Student: How does an antibody grip a site that mixes greasy strands with acidic loops? The target is a lipocalin-like protein from Flavobacteriaceae.

Target: MKILGLNFFLGLTMAMAIQSCDNDDDGKGQENDITGQWHLYQRFDGDGIDPVDNGKTLTFTEENNFIDSFLPDCQGTFSMDNDTITIDMPCKDEPIQYVFSFEEMNLILVELPSTCDEGCYDIYKKK

Starting antibody Fv: VH: EVQLQQSGAELVRPGALVKLSCKASGFPVSSKAVHWVKQRPEQGLEWIGWIIPKFGMTIYDPRFRGKASITADTSSNTAYLQLSSLTSEDAAVYYCATTDSIELPVPKYWGQGTTLTVSA VL: DIQMTQSPSSLFASLGGKVTITCKASQDVDNYVAWFQHKPGKGPRLLIHYANTLAPGIPSRFSGSGSGRDYSFSISNLEPEDIATYYCLQYRYRSTFGGGTKLEIK

In silico complex, binder last:
């Protein structure tokens, strides 16, 4: 027997993990790629569509760092699970949670829990 | 292809409750807004409200609060309109409609309508 | 609540002619206006969104214009299939339809 069964299973597991990590090269998943800078330009606040002048920019890095342009001294980290982003910032007592959706070239964020009576969402354009 | 298939005609008594369905195909119902619209011959089209299931958001015209309840079931890919305490004023054709995107919430794709008749 | 005052409530026109329908919003709706065609027994058909953008597959004889509170919708080269009721909708706020315009062609 040339190969031990335990080493064979470890090799198979490593190969499967490597294949999962390579999905980002194709560019076809860019609608689901949070990495980059996102400029807030519009929101819906349950009563209507409101343009945003001088909106903030959110930055999500490949290293899982998070930057809010309105909080430049409070760089955080983020993680994603299903349709939720969790952001941990040192200037905040608790993590921030968003439900997110990609709409063509835009990112929509809904803060949890809602900050609006009937719900609201923010629309970001990629810079 | 985006399609909406509505439930069949309903004949109900005053004071009753009815639940109308709108089954989506070609997209997940959770991913878009679903509008509900009432049509009476003399009154034209009236917007009832909409739901965005992914965001847990439901928005109503104030005239329909307490009358209408809009829900969605992602496992059956179906949106619902529930109407309570029915009167003759609720007799109408009811449409569901969805959008191209959440950021442009214009009702673009429409169901065929469900006729609701209210009679003693 | 945003009112959409649609005029006229009914129209008679000739084949090959042109008609214009107007909607006045009670406040600025920033071009978030759509126009629909509705025929008995069918769901409404989106013709125009964002004041002047034709929906896919809609003939160019349909057009829309306007800004702020004042919006117009026109059909040129009228055909028998254009017999319908037409509605404006504002969707900047909680959506509201205009009262409708019934078009008849002789």
């Amino acid at each position: 027997m040339k190969i031990l069964g335990l080493n064979f299973f470890l090799g198979l597991t490593m190969a499967m993990a490597i294949q999962s990590c390579d999905n980002d090269d194709d560019g076809k998943g860019q609608e689901n790629d949070i990495t980059g800078q996102w400029h807030l330009y519009q929101r819906f606040d349950g009563d209507g569509i409101d343009p945003v002048d001088n909106g903030k920019t959110l930055t999500f890095t490949e290293e899982n760092n998070f930057i809010d342009s309105f909080l430049p001294d409070c760089q955080g980290t983020f993680s994603m699970d299903n349709d939720t982003i969790t952001i941990d910032m040192p200037c905040k007592d608790e993590p921030i949670q968003y439900v997110f959706s990609f709409e063509e070239m835009n990112l929509i964020l809904v803060e949890l829990p809602s900050t609006c009576d009937e719900g609201c969402y923010d629309i970001y354009k990629k810079k | 292809e985006v399609q909406l298939q509505q439930s069949g005609a309903e004949l109900v008594r005053p004071g009753a409750l009815v639940k109308l369905s709108c089954k989506a195909s070609g997209f997940p119902v959770s991913s878009k807004a679903v509008h509900w619209v009432k049509q009476r011959p003399e009154q034209g089209l009236e917007w009832i409200g909409w739901i965005i299931p992914k965001f847990g958001m439901t928005i109503y015209d104030p005239r329909f609060r307490g009358k209408a309840s809009i829900t969605a079931d992602t496992s059956s890919n179906t949106a619902y309109l529930q109407l309570s305490s029915l009167t003759s004023e609720d007799a109408a054709v009811y449409y569901c409609a969805t959008t191209d995107s959440i950021e442009l919430p214009v009702p673009k794709y429409w169901g065929q309508g469900t006729t609701l008749t209210v009679s003693a | 609540d945003i009112q959409m005052t649609q005029s006229p409530s009914s129209l008679f026109a000739s084949l090959g002619g042109k008609v214009t329908i107007t909607c006045k919003a009670s406040q600025d709706v920033d071009n978030y206006v759509a126009w629909f065609q509705h025929k008995p027994g069918k769901g409404p058909r989106l013709l125009i969104h964002y004041a002047n953008t034709l929906a896919p597959g809609i003939p160019s004889r349909f057009s829309g214009s306007g800004s702020g509170r004042d919006y117009s919708f026109s059909i040129s080269n009228l055909e028998p299939e254009d017999i319908a009721t037409y509605y404006c909708l504002q969707y900047r706020y909680r959506s509201t339809f205009g009262g409708g315009t019934k078009l008849e062609i002789k």

Tutor: It has to cover nonpolar side chains without burying charges unpaired. All structures and outcomes here are computed, not measured. Numbering runs sequentially along each chain.

Student: The first candidate changes heavy-chain Lys54 to Leu and Phe55 to Gln. The lysine contacts target Asp83, Val99, Phe100 and Ser101; the phenylalanine, target Val99, Ser101, Ile108, Val110 and Tyr121. What happens to affinity?

Tutor: Predicted affinity falls sharply, and no reliable pose emerges. Glutamine probably suits that greasy patch poorly, though either mutation could contribute.

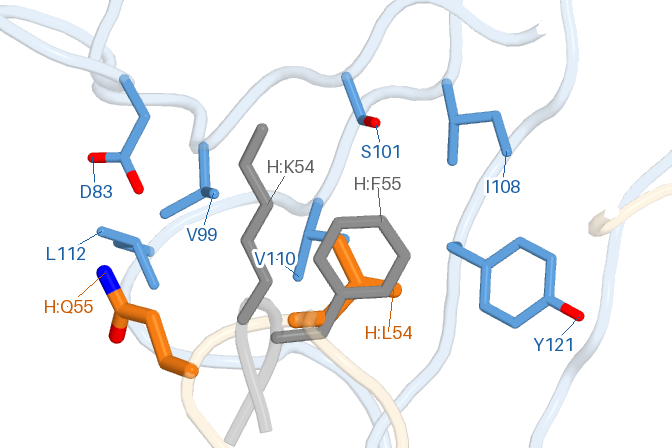
Heavy-chain Lys54 to Leu and Phe55 to Gln, overlaid on the earlier pose near target Asp83, Val99 and Ile108, with old side chains gray, new ones orange and the target blue. These views use one predicted model apiece and draw its polar contacts as dashes; only those that persist from model to model count as bonds in the text.

Student: Take heavy-chain Phe55 to Tyr, with light-chain Tyr91, which grazes target Ile49, to Trp. True or false: this binds less tightly than the current lead.

Tutor: True, far less tightly, by prediction. The new tyrosine hydrogen-bonds to target Ser101, the tryptophan finds no steady contact, and the pose shifts. Perhaps the added bulk fits badly.

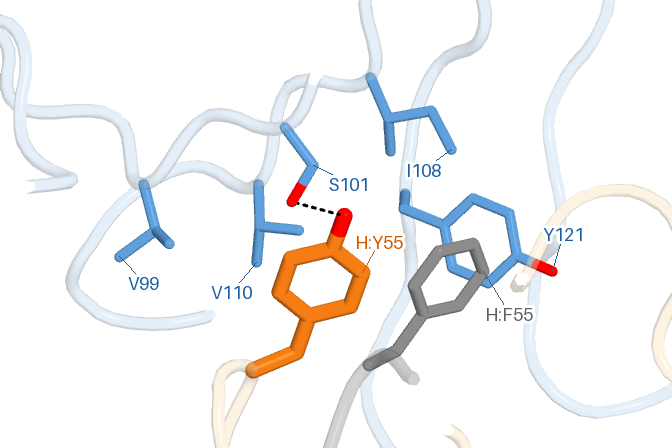
Heavy-chain Phe55 to Tyr beside target Val99, Ser101 and Ile108.

Student: Heavy-chain Ser101 brushes target Glu103. Is Ser101 to Ala, with light-chain Tyr91 to Val, an upgrade or a downgrade?

Tutor: A predicted downgrade. Alanine rests against that glutamate, while valine makes no lasting contact. Heavy-chain Glu103 loses its hydrogen bond to target Tyr41 and nears target Glu103, possibly causing repulsion.

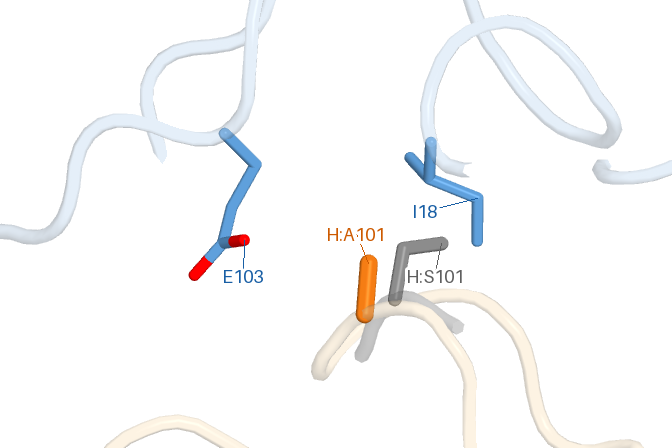
Heavy-chain Ser101 to Ala near target Glu103, with the old binder overlaid on the new pose.

Student: Heavy-chain Met57 lies against target Phe44, Gly119, Cys120 and Tyr121. Light-chain Arg94 binds target Gly46's backbone and pairs with target Asp47 and Glu118. Does changing both to Thr give a stronger binder?

Tutor: No, a much weaker one is predicted, without a trustworthy pose. Short, neutral threonine presumably replaces neither the nonpolar reach nor the charge.

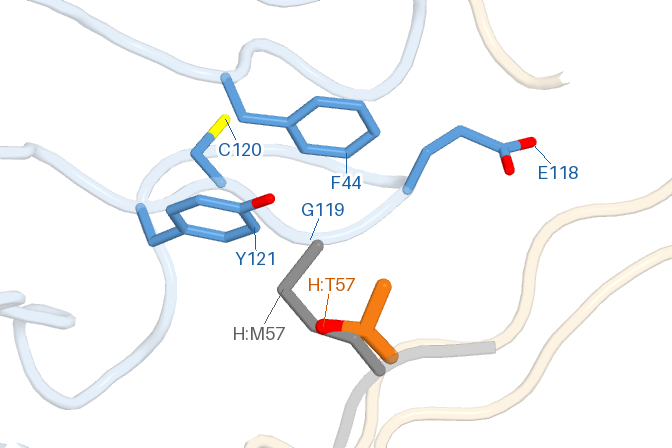
Heavy-chain Met57 to Thr near target Phe44, Cys120 and Tyr121.

Student: Evaluate heavy-chain Lys54 to Leu, Met57 to Ile and Pro105 to Leu. The proline sits against target Ile49.

Tutor: Predicted affinity increases, making this the current lead. Leu54 meets target Asp83 and Val99, Ile57 meets target Gly119 and Cys120, and Leu105 skims target Ile49 and Tyr121. Aliphatic side chains may suit these surfaces, but no mutation earns sole credit. Leu54's presence here casts suspicion on the earlier Gln55.

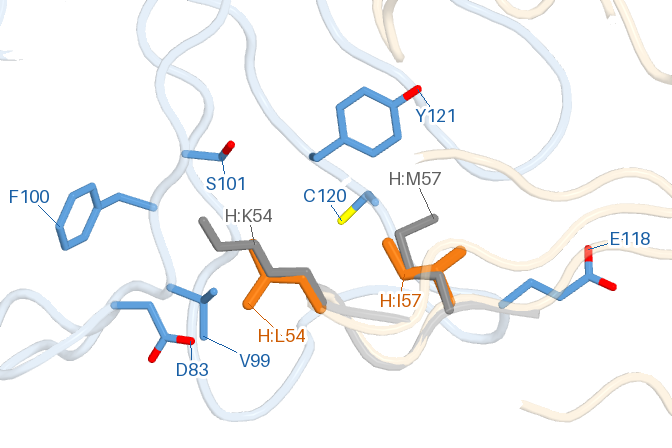
Heavy-chain Met57 to Ile and Lys54 to Leu near target Asp83, Val99 and Cys120.

Student: Heavy-chain Ser101 now hydrogen-bonds to target Glu103. Light-chain Arg92 binds target Ile49's backbone and Asp50, and Arg94 holds the acidic loops. Is it true that Ser101 to Thr, with both arginines to Lys, loosens binding?

Tutor: False; modelled binding is roughly equal, so the lead stays. Threonine loses the hydrogen bond, but the lysines keep salt bridges to target Asp50 and Glu118, suggesting that charge is what counts.

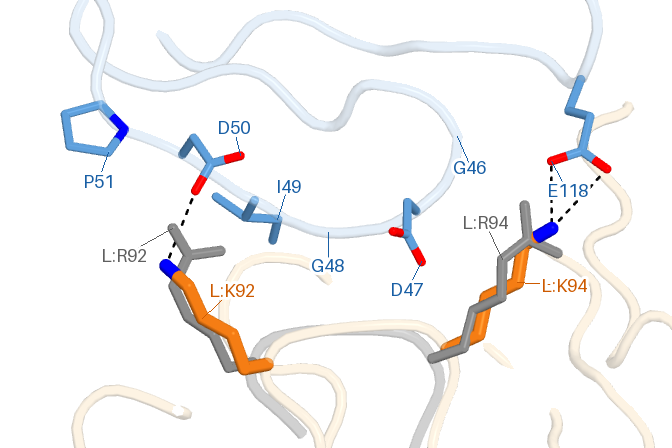
Light-chain Arg92 and Arg94 to Lys near target Asp47, Asp50 and Glu118.

Student: Heavy-chain Phe55 still covers its greasy patch. Is Phe55 to Trp alone an upgrade or a downgrade?

Tutor: A large predicted downgrade. Tryptophan keeps target Ile108, Val110 and Tyr121 but loses Val99 and Ser101 as the pose moves. The patch seems to favor a ring of phenylalanine's size.

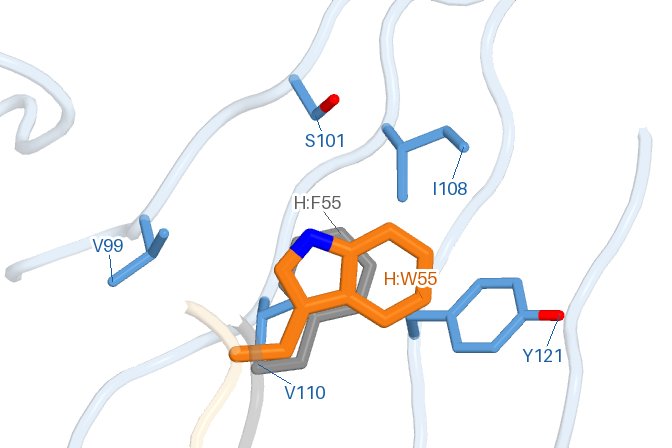
Heavy-chain Phe55 to Trp near target Val99, Ile108 and Val110.

Student: Consider heavy-chain Ser101 to Lys, with light-chain Arg92 to Tyr and Tyr93 to Gly. These currently touch target Glu103, Asp50 and Asp47, respectively. Is that stronger?

Tutor: No, it is predicted to be far weaker, with no dependable pose. Losing a salt bridge and loosening the loop with glycine are plausible causes.

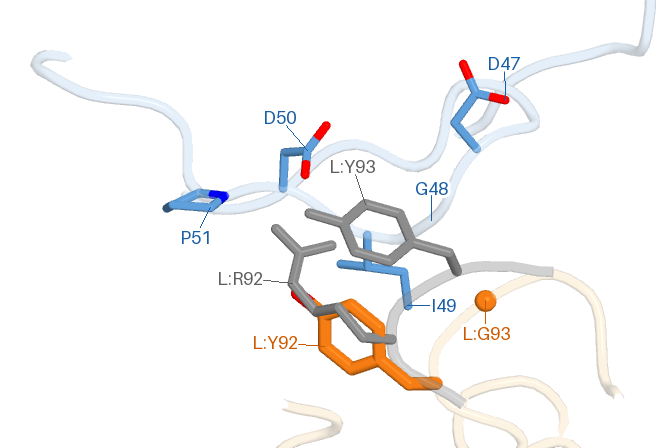
Light-chain Arg92 to Tyr and Tyr93 to Gly near target Asp47, Ile49 and Asp50.

Student: Heavy-chain Ile102 touches target Ile108, and its backbone hydrogen-bonds to target Glu103 and Tyr121. What does Ile102 to Leu do?

Tutor: Computed affinity increases, and this becomes the current lead. Leucine keeps those contacts and adds packing against target Tyr121. Heavy-chain Glu103 regains its bond to target Tyr41, and Leu105 settles onto target Phe44 and Ile49. Moving the side chain's branch outward probably lets the loop seat better.

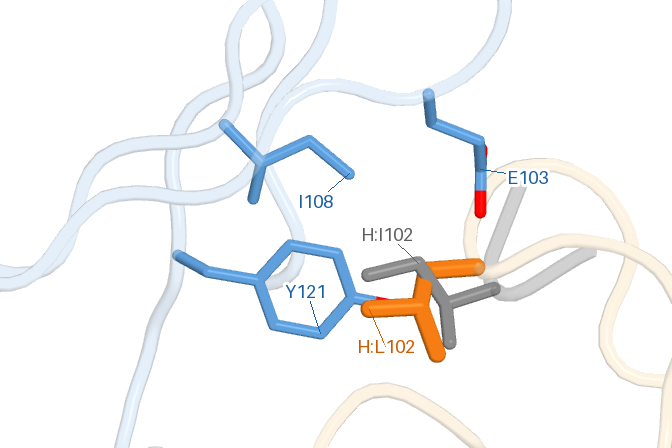
Heavy-chain Ile102 to Leu near target Ile108 and Tyr121, with the old binder overlaid on the new pose.

Student: Heavy-chain Thr58 grazes target Glu118, and Ser101 still bonds to target Glu103. True or false: Thr58 to Ile with Ser101 to Thr weakens binding.

Tutor: False; the prediction is about level, and neither is kept. Isoleucine remains peripheral, while threonine trades the hydrogen bond for packing, perhaps an even exchange.

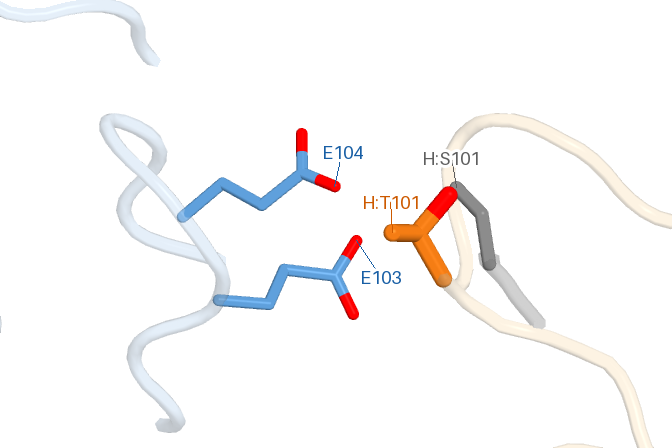
Heavy-chain Ser101 to Thr beside target Glu103 and Glu104.

Student: Now pair heavy-chain Ser101 to Thr with Leu104 to Asn. That leucine has no steady target contact. Upgrade or downgrade?

Tutor: A predicted upgrade, and both carry forward. Threonine lies against target Glu103 and Glu104, and heavy-chain Glu103 gains a backbone hydrogen bond to target Glu103. Asparagine makes no steady contact. Earlier Thr101 candidates were level, so Asn104 may help indirectly, but the contacts don't settle it.

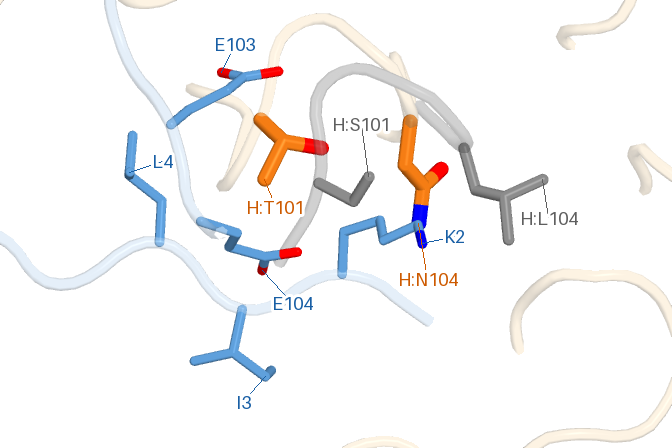
Heavy-chain Ser101 to Thr and Leu104 to Asn, with target Glu103 and Glu104.

Student: Heavy-chain Leu54 touches target Asp83 and Val99, Thr101 the two glutamates, and Leu102 target Tyr121. Do Leu54 to Ile, Thr101 to Asn and Leu102 to Lys strengthen binding?

Tutor: No, predicted binding is much weaker. Lysine forms a salt bridge with target Glu103, but the pose shifts, packing on target Tyr121 goes, and isoleucine loses target Val99. Asparagine only skims the glutamates. The new ion pair apparently cannot repay the lost packing.

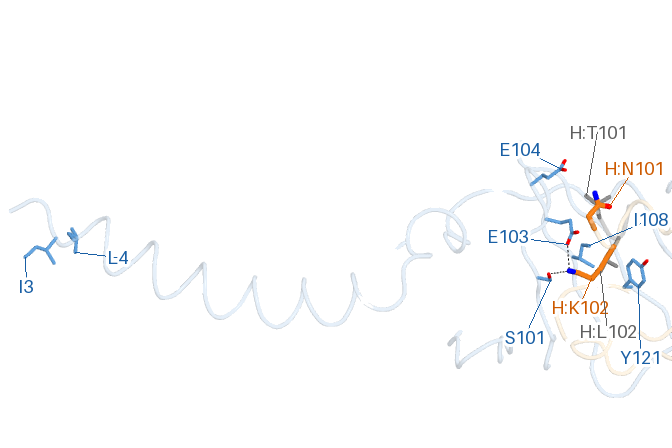
Heavy-chain Leu102 to Lys and Thr101 to Asn near target Glu103, Ile108 and Tyr121.

Student: Evaluate heavy-chain Phe27 to Met, Ile57 to Thr and Leu105 to Thr. The first has no steady contact, the second touches target Gly119 and Cys120, and the third target Phe44 and Ile49.

Tutor: Expected affinity drops steeply. Thr57 loses target Cys120, Thr105 loses target Phe44, and Met27 remains out of contact. Reduced nonpolar coverage is the likely cost.

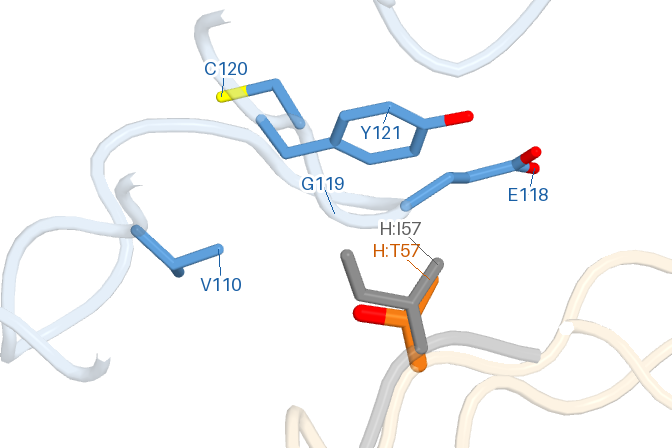
Heavy-chain Ile57 to Thr near target Gly119 and Cys120.

Student: Light-chain Leu54 makes no steady target contact. Is it true that Leu54 to Tyr binds less tightly?

Tutor: False; predicted binding is about equal, and the lead stands. Tyrosine stays out of contact too, presumably explaining the indifference.

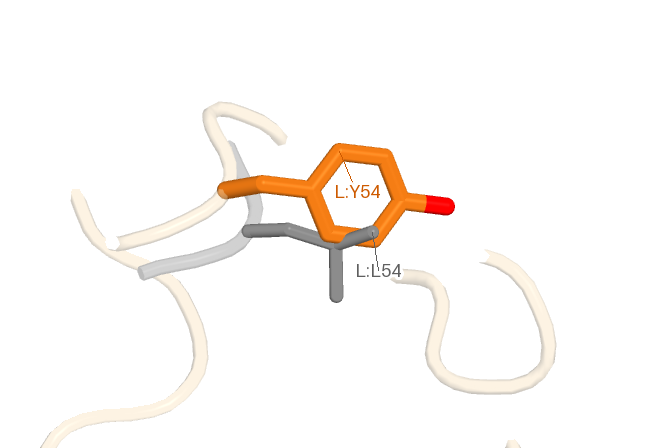
Light-chain Leu54 to Tyr, with no target residue close enough to draw.

Student: Which design is best overall?

Tutor: The one carrying heavy-chain Lys54 to Leu, Met57 to Ile, Ser101 to Thr, Ile102 to Leu, Leu104 to Asn and Pro105 to Leu. It is predicted to bind far better than the start.

Final design: VH: EVQLQQSGAELVRPGALVKLSCKASGFPVSSKAVHWVKQRPEQGLEWIGWIIPLFGITIYDPRFRGKASITADTSSNTAYLQLSSLTSEDAAVYYCATTDTLENLVPKYWGQGTTLTVSA VL: DIQMTQSPSSLFASLGGKVTITCKASQDVDNYVAWFQHKPGKGPRLLIHYANTLAPGIPSRFSGSGSGRDYSFSISNLEPEDIATYYCLQYRYRSTFGGGTKLEIK

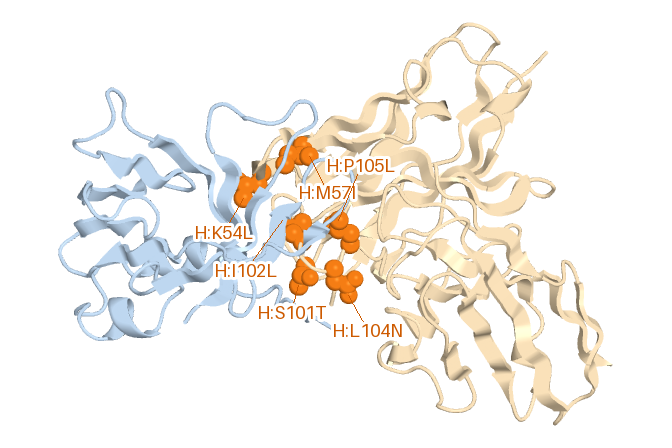
The final complex, with the target pale blue, the binder pale orange and mutated side chains as orange spheres.

Student: So what does this target want?

Tutor: The predictions favor heavy-chain Phe55 over target Val99, Ile108 and Val110, with aliphatic side chains at heavy-chain 54, 57, 102 and 105, notably Leu102 against target Tyr121. Heavy-chain Glu103 supplies hydrogen bonds to target Tyr41 and Asn106. Light-chain 92 and 94 appear to need positive charge, arginine or lysine, facing target Asp50 and Glu118.

They disfavor a larger ring at heavy-chain 55. On less direct evidence, from combined mutations, they also argue against polar replacements at the nonpolar positions, replacing light-chain Tyr91, and stripping those light-chain charges.